# Designing an antibody against a Haladaptatus prodomain protein

The target is a fervidolysin-like N-terminal prodomain domain-containing protein from Haladaptatus.

Target sequence, possibly one domain of the protein: MANHGKGDSGRDTVEVNVGYDGTDGKNAAMDAAVEVVREFESLDVVTIRISREDWAELDDHPEIRYVEENGKTGA

Starting antibody Fv, numbered sequentially along each chain: VH: QVQLVQSGAEVKKPGASVKVSCKASGYTFEESEMNWVRQAPGQGLEWMGWIIPLIELINYAQKVQGRVTMTADTSTSTAYMDLRSLRSDDTAVYYCARMIPGSGSEGMDVWGQGTTVTVSS VL: DIVMTQTPLSLSVTPGQPASISCKSSQSLYISENNYRLYWYLQKPGQPPQLLIYKNSNRFSGVPDRFSGSGSGTDFTLKISRVEAEDVGIYYCMQSKKLPYTFGQGTKVEIK

Backbone model:
């Protein structure tokens, strides 16, 4: 039983697909990531784990096209 | 040489479903957005959603959420749009349109020829 | 949703004369210096839409240089320096900055 629920390791994180635009967008996504799951450079997309607190800030970045939770169908 | 070729016209009754196909050639099918855009008679263009086949990511426009399913078959380079519970105001020409996303994007640069769907009693 | 508003909705032009179409977005389409997620399409009678201008000011391959796009922030303009008969159709602006992608209402261009 790890320190889940007590320390920083207990943060609520979610896996998202981040569509970025340009180098600043990519860097913003990477800097926000708790974990980088996969990169799709041909699409300018990276799959990351992110805290829900950091999600809104990332989505507001002008070089971020979208932040979409992985495993959910759209809307 | 990039082409998008769509399935033929459909006439449907209210409450039925329609599935429109869009076969791509001349580019790497799974590494782009396949957008679906419709146009009711005498009206403007309405985005319905896209699928990104490589990552199986889908985004639907809210107006059609719950009635539409977008799929892709990478082995045949074919995208599909299935619209259910048809109503008369679903009468439109349905287009597929490719978009390479991100910083290299030129927008929806290749369009299918369109598929006319007529919903009437 | 980002609302795209075009004016005028209809335009009748003498051949060889200029035409100008306005597109206003409800939110800024700015990404970075000289980089806007704003596009212009032409739909000729009986045809699918075709791309004319991408990222505000770049002509798509094969588009004549009489077409130009300009603007910034929320205000964008498509100009046709000398309208020709083949330019007849409906012009749409579109944004791809945020989902859902949205189009303007269209501007019908006719020759008088």
């Amino acid at each position: 039983m790890a320190n889940h629920g007590k320390g920083d390791s207990g943060r609520d994180t979610v896996e998202v697909n981040v569509g970025y635009d340009g180098t600043d967008g990519k860097n913003a996504a990477m800097d926000a990531a708790v974990e980088v799951v996969r990169e799709f450079e041909s699409l300018d997309v990276v799959t990351i784990r992110i805290s829900r607190e950091d999600w809104a800030e990332l989505d507001d970045h002008p070089e971020i096209r979208y932040v979409e939770e992985n495993g959910k169908t759209g809307a | 040489q990039v082409q998008l070729v769509q399935s033929g016209a459909e006439v449907k009754k209210p409450g039925a479903s329609v599935k429109v196909s869009c076969k791509a050639s001349g580019y790497t099918f799974e590494e782009s957005e396949m957008n679906w855009v419709r146009q009711a008679p005498g009206q403007g263009l309405e985005w319905m959603g896209w699928i990104i086949p490589l990552i199986e990511l889908i985004n639907y426009a809210q107006k059609v959420q719950g009635r539409v399913t977008m799929t892709a078959d990478t082995s045949t380079s074919t995208a599909y749009m299935d619209l259910r519970s048809l109503r008369s105001d679903d009468t439109a020409v349905y287009y597929c349109a490719r978009m390479i996303p991100g910083s290299g994007s030129e927008g929806m640069d290749v369009w299918g020829q369109g598929t006319t769907v007529t919903v009437s009693s | 949703d980002i609302v795209m508003t075009q004016t005028p909705l209809s335009l009748s032009v003498t051949p060889g004369q200029p035409a100008s179409i306005s597109c206003k977005s409800s939110q800024s389409l700015y990404i970075s210096e000289n980089n806007y997620r704003l596009y212009w399409y032409l739909q000729k009678p009986g045809q699918p839409p075709q791309l004319l201008i991408y990222k505000n000011s770049n002509r798509f391959s094969g588009v004549p240089d009489r077409f130009s796009g300009s603007g910034s922030g929320t205000d964008f303009t498509l100009k046709i320096s000398r309208v020709e008969a083949e330019d007849v159709g409906i012009y749409y602006c579109m944004q791809s900055k945020k989902l859902p992608y949205t189009f303007g209402q269209g501007t019908k261009v006719e020759i008088k």

Nothing here is measured in a lab: every structure and every effect is a computer prediction.

## The heavy-chain loops

True or false: heavy-chain Ser103Phe makes the antibody a weaker binder? False; predicted binding barely shifts. This CDR-H3 serine hydrogen-bonds to target Asp44 through both backbone and side chain. Phenylalanine keeps the backbone bond and trades the other for contact with target Gly22, apparently an even exchange. The starting design remains the template, the best design so far and the basis for the next mutant.

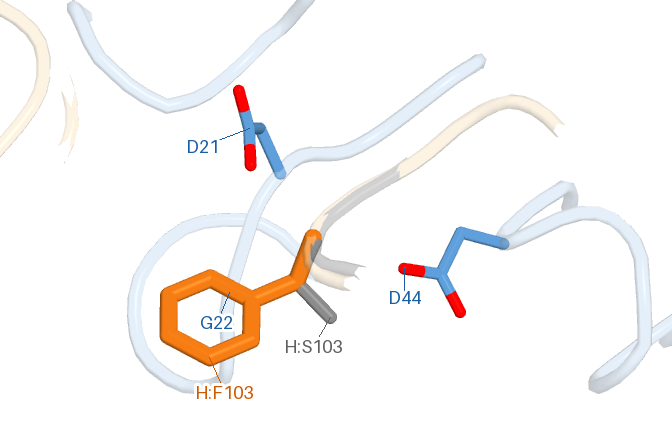
Heavy-chain Ser103Phe, with the old side chain gray, the new one orange, and target Asp21, Gly22 and Asp44 blue. These views use one predicted model apiece and draw its polar contacts as dashes; the text counts only contacts that most of the models share.

What is the expected effect of heavy-chain Ile55Thr? It is expected to diminish binding. In CDR-H2, isoleucine lies against a hydrophobic patch formed by target Phe40, Leu43 and Val45. The smaller, polar threonine reaches only Phe40, and probably suits this oily surface less well. Elsewhere, a salt bridge to target Arg65 appears, while a hydrogen bond to target Asp44 and a salt bridge to target Asp59 disappear.

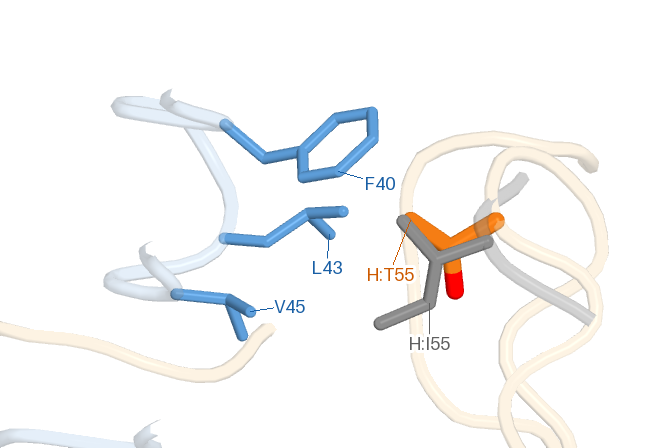
Heavy-chain Ile55Thr beside target Phe40, Leu43 and Val45.

How would you characterise heavy-chain Pro101Ser? Favourable: predicted binding improves. Proline in CDR-H3 simply rests against target Leu43. Serine keeps that contact and adds hydrogen bonds to the Leu43 backbone and to target Arg65. Unlike proline, it has a hydroxyl and a backbone NH, which may help it engage these polar groups. This mutant becomes the template.

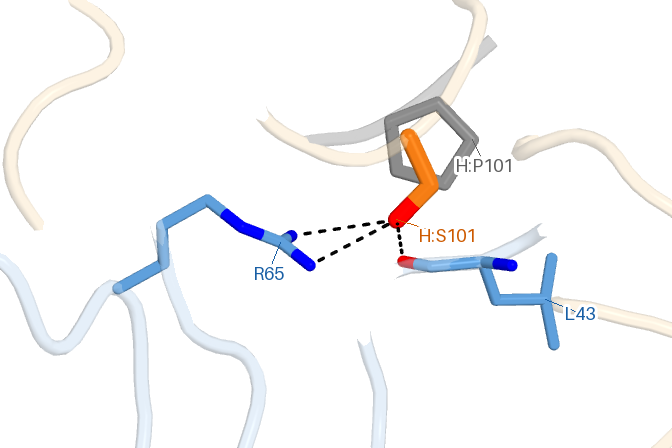
Heavy-chain Pro101Ser with target Leu43 and Arg65.

True or false: heavy-chain Leu57Arg weakens binding? True, and the predicted loss is large. In the template, this CDR-H2 leucine touches target Asn17, Tyr66 and Glu68. Arginine keeps Asn17 and hydrogen-bonds to target Asn70, but leaves the other two. The new bond seems a poor substitute for nonpolar packing against the Tyr66 ring, even with contacts gained elsewhere.

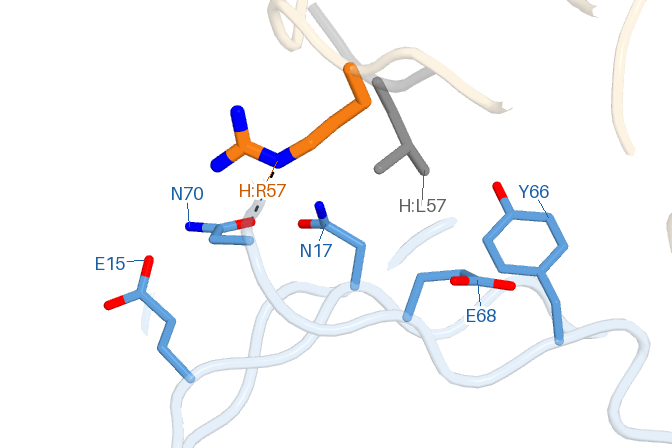
Heavy-chain Leu57Arg among target Asn17, Tyr66, Glu68 and Asn70.

What should we expect from heavy-chain Ile55Val/Leu57Tyr/Asn59Pro? Binding is expected to fall sharply. Within the target's hydrophobic patch, valine touches only Phe40. Tyrosine retains target Glu68 but loses Asn17 and Tyr66, and proline gives up the asparagine's hydrogen bond to Glu68. CDR-H2 loses contacts at all three positions, so no single mutation can take the blame.

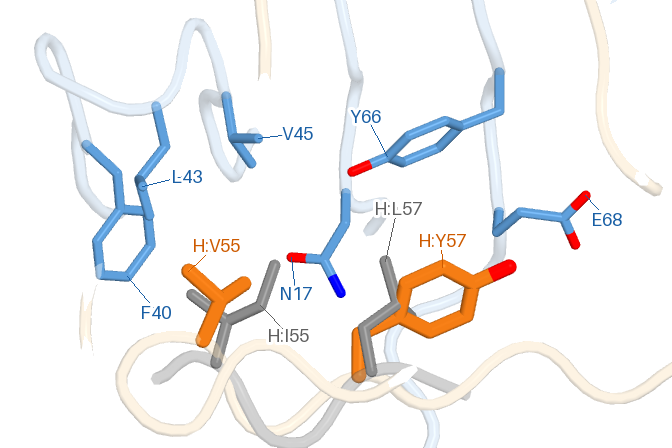
Heavy-chain Ile55Val/Leu57Tyr with target Asn17, Phe40, Leu43, Val45, Tyr66 and Glu68.

## Across both chains

How does light-chain Lys98Tyr affect binding? Unfavourably: modelled binding suffers. This CDR-L3 lysine forms a salt bridge with target Asp59 and hydrogen-bonds to the backbones of target Asp59 and Ile64. Tyrosine finds no lasting contact. The site appears to suit a flexible, positively charged side chain that can reach several oxygens at once.

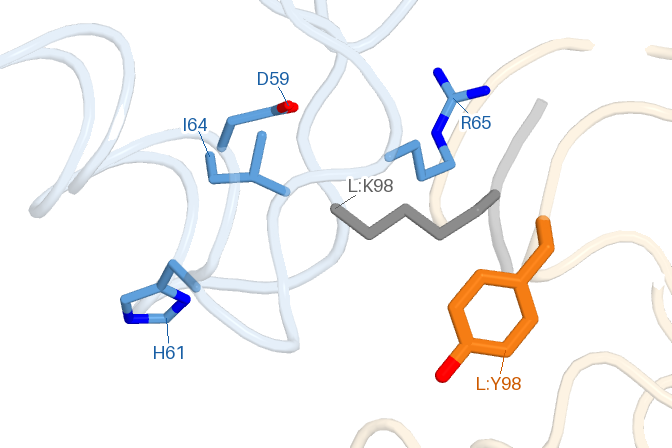
Light-chain Lys98Tyr near target Asp59, His61, Ile64 and Arg65.

True or false: heavy-chain Leu54Asp/Ser103Tyr with light-chain Ser32Thr gives a weaker binder? True, a far weaker one in the prediction. The CDR-H2 leucine sits against target Phe40 and Leu43, whereas aspartate only grazes Leu43. Tyrosine keeps just the backbone bond to target Asp44, and threonine in CDR-L1 makes fuller contact with target Glu63. Since an aromatic residue is tolerated at heavy-chain 103 in the first mutant, the charge beside the hydrophobic patch is the likeliest culprit, though it is not tested alone.

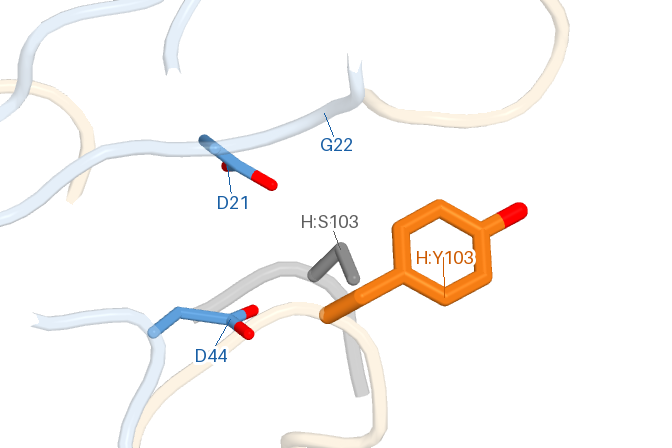
Heavy-chain Ser103Tyr with target Asp21, Gly22 and Asp44.

What is the expected effect of heavy-chain Ile55Val/Gly104Asn with light-chain Ser32Arg? It is expected to enhance binding. Valine keeps target Phe40 and Val45 while letting go of Leu43, and heavy-chain 104 in CDR-H3 has no stable partner before or after. Where serine only brushes target Glu63, arginine lies against it and forms a salt bridge with target Asp21. That charge pairing is a plausible explanation, but this mutant cannot separate the three mutations. All of them enter the template.

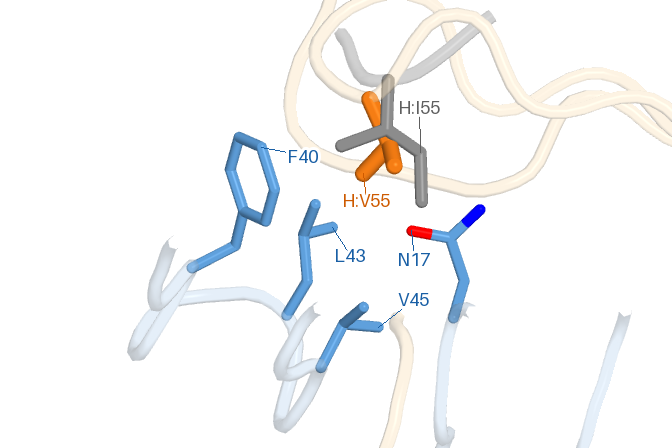
Heavy-chain Ile55Val beside target Asn17, Phe40, Leu43 and Val45.

How would you characterise heavy-chain Ser101Glu/Gly102Tyr with light-chain Lys55Glu? Strongly unfavourable: predicted binding drops a long way. Glutamate at heavy-chain 101 gains a salt bridge to target Arg65 but loses serine's hold on target Leu43. Glycine lightly touches target Tyr20, Asp21, Leu43, Asp44 and Arg65, while tyrosine meets target Ser42 instead, perhaps for lack of room. In CDR-L2, lysine's faint contact with target Asp21 vanishes with the charge reversal. Neighbouring residues also lose contacts, and any of the three mutations could contribute.

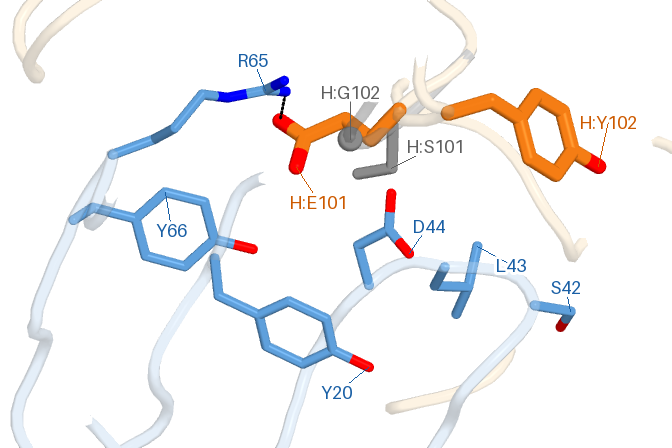
Heavy-chain Ser101Glu/Gly102Tyr among target Tyr20, Ser42, Leu43, Asp44, Arg65 and Tyr66.

True or false: heavy-chain Pro53Val weakens binding? False; computed binding hardly moves. Neither residue makes a lasting contact with the target from this CDR-H2 position, and the loop apparently manages without proline's rigidity. The template keeps proline.

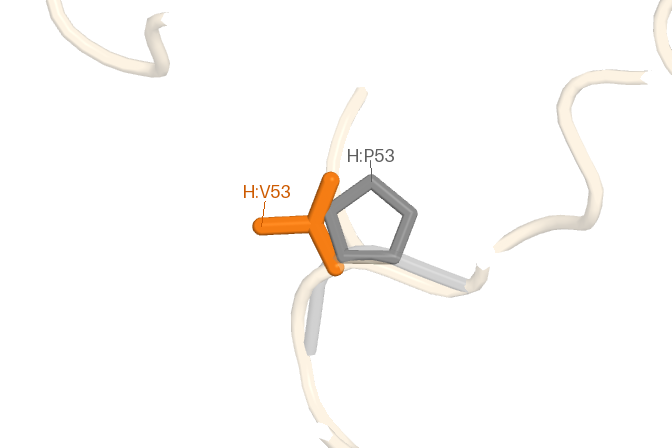
Heavy-chain Pro53Val, with no target residue close enough to draw.

## Around target Asp21 and Arg65

What should we expect from light-chain Arg32Ser? It is expected to diminish binding. Restoring serine removes the salt bridge to target Asp21 and leaves only a glancing touch on target Glu63. Light-chain Arg37 also loses its packing against target Arg65, and light-chain Lys98 its salt bridge to target Asp59. This single reversal shows that arginine contributes in the template, probably by complementing the acidic surface.

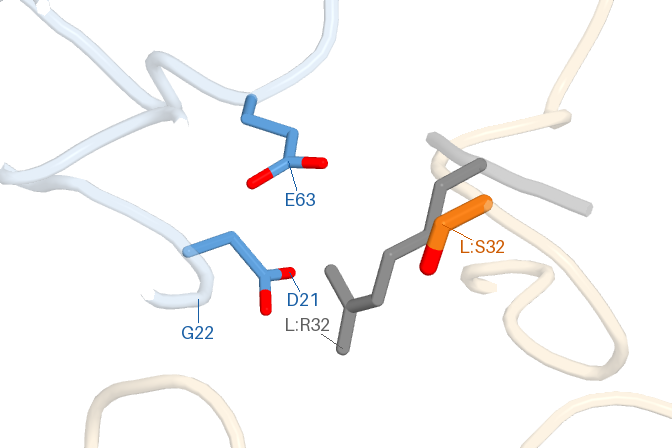
Light-chain Arg32Ser near target Asp21, Gly22 and Glu63.

How does light-chain Arg37Ser affect binding? The effect is neutral: predicted binding is essentially unaltered. This CDR-L1 arginine forms a salt bridge with target Asp21 and lies against target Arg65. Serine does neither, and heavy-chain Ser101 also loses its hydrogen bonds to target Leu43 and Arg65. The lost contacts do not explain the result, although relief of repulsion between the two arginines might offset them. The template keeps arginine.

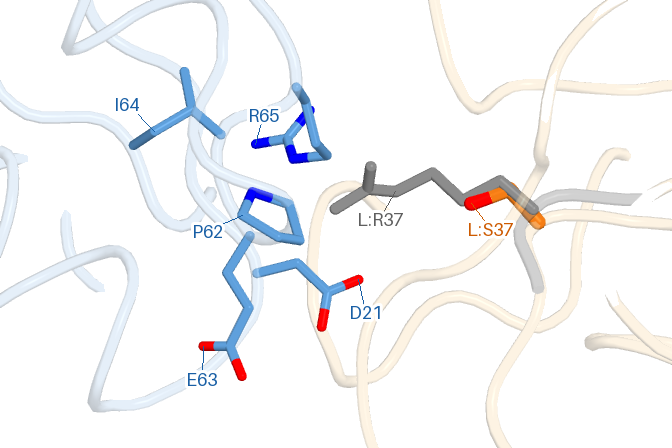
Light-chain Arg37Ser with target Asp21, Pro62, Glu63, Ile64 and Arg65.

True or false: light-chain Ser96Asp makes a weaker binder? False, it is predicted to make a stronger one. Serine at this CDR-L3 position has no regular target partner. Aspartate forms a salt bridge with target Arg65 and hydrogen-bonds to it through its own backbone. Among other shifts, light-chain Tyr101 gains a hydrogen bond to Arg65 as heavy-chain Ser101 loses one. Giving this positive residue another negative partner probably drives the gain, and the mutant becomes the template.

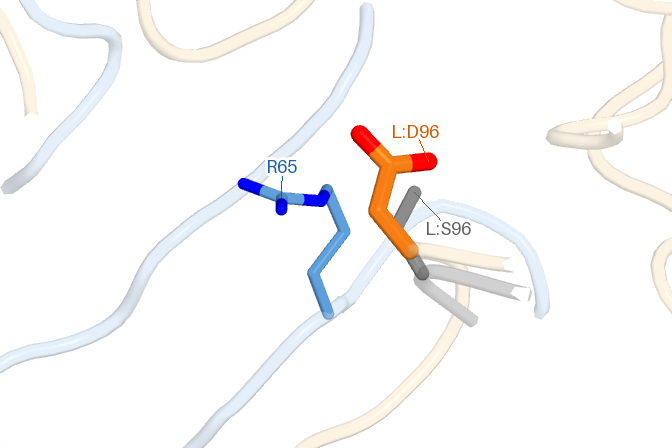
Light-chain Ser96Asp beside target Arg65.

## Around target Asp44

What is the expected effect of heavy-chain Ser103Gly? Little or no change in binding is expected. Glycine loses serine's side-chain bond to target Asp44 and its contact with target Asp21, and heavy-chain Glu33 loses a salt bridge to target Arg65. The backbone bond to Asp44 survives, as it does with phenylalanine, suggesting that the side chain matters little here. Serine stays in the template.

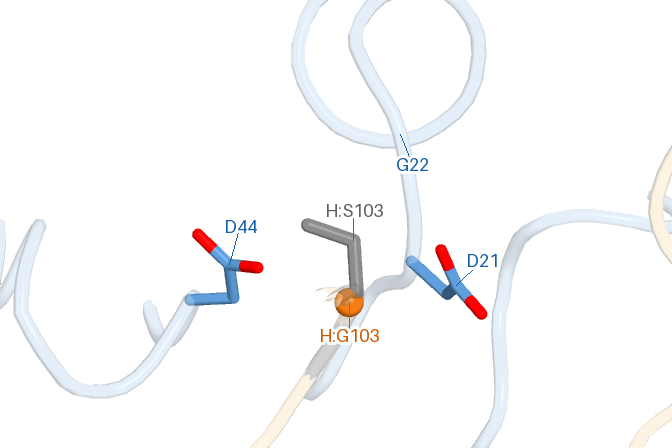
Heavy-chain Ser103Gly with target Asp21, Gly22 and Asp44.

How would you characterise heavy-chain Val55Phe/Ser103Arg with light-chain Asp96Tyr? Very unfavourable: modelled binding suffers badly. Phenylalanine keeps target Phe40 and swaps Val45 for Leu43, while neighbouring heavy-chain Leu54 loses both Phe40 and Leu43, possibly crowded out. Arginine replaces serine's side-chain hydrogen bond to target Asp44 with a salt bridge. Tyrosine still hydrogen-bonds to target Arg65 but cannot pair with its charge. The disturbed hydrophobic patch and the lost charge pair are both plausible causes, and this mutant cannot distinguish them.

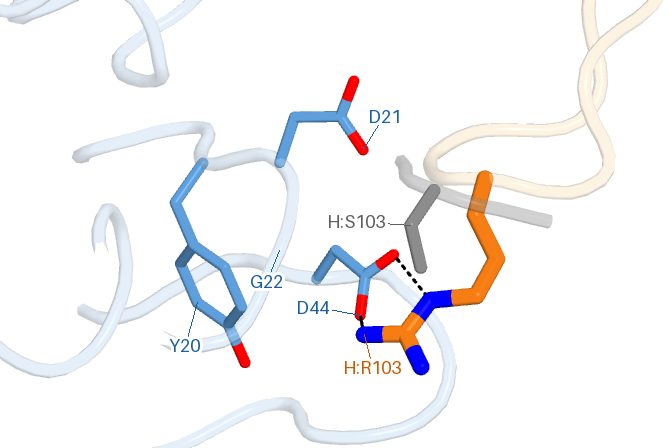
Heavy-chain Ser103Arg near target Tyr20, Asp21, Gly22 and Asp44.

## The whole interface

The best design carries heavy-chain Ile55Val/Pro101Ser/Gly104Asn and light-chain Ser32Arg/Ser96Asp. It is predicted to bind far better than the starting antibody, and its interface is modelled with confidence.

Final sequence: VH: QVQLVQSGAEVKKPGASVKVSCKASGYTFEESEMNWVRQAPGQGLEWMGWIIPLVELINYAQKVQGRVTMTADTSTSTAYMDLRSLRSDDTAVYYCARMISGSNSEGMDVWGQGTTVTVSS VL: DIVMTQTPLSLSVTPGQPASISCKSSQSLYIRENNYRLYWYLQKPGQPPQLLIYKNSNRFSGVPDRFSGSGSGTDFTLKISRVEAEDVGIYYCMQDKKLPYTFGQGTKVEIK

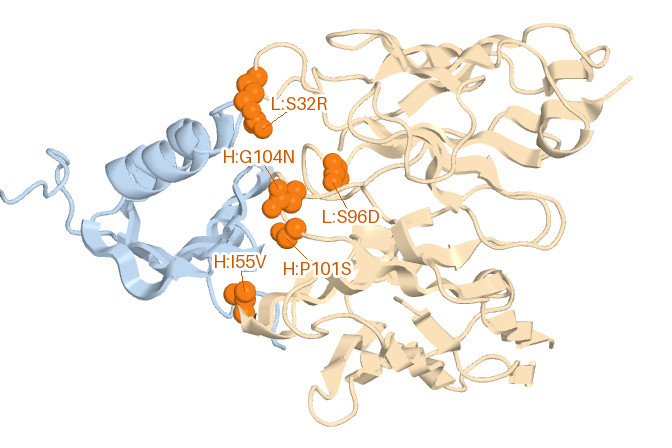
The final complex, with the target pale blue, the antibody pale orange, and side chains that differ from the start as orange spheres.

On the heavy chain, the predictions favour aliphatic side chains in CDR-H2: Leu54 and valine or isoleucine at 55 against the target's Phe40, Leu43 and Val45 patch, and Leu57 against target Asn17 and Tyr66. Heavy-chain Trp50 and Ile52 add packing but are untested. In CDR-H3, a small, polar serine is preferred to proline at 101, while 103 bonds to target Asp44 through its backbone and tolerates both glycine and phenylalanine.

On the light chain, the predictions favour complementary charges: Arg32 by target Asp21 and Glu63, Asp96 by target Arg65, and Lys98 by target Asp59. A salt bridge is not always needed, however, as light-chain Arg37 can go with little predicted cost.

The predictions argue against threonine at heavy-chain 55, arginine at heavy-chain 57, and removing the positive side chain at light-chain 32 or 98. With less certainty, because the mutations come in groups, they also discourage a negative charge at heavy-chain 54 and bulky aromatic rings at heavy-chain 55, 57 and 102 or light-chain 96.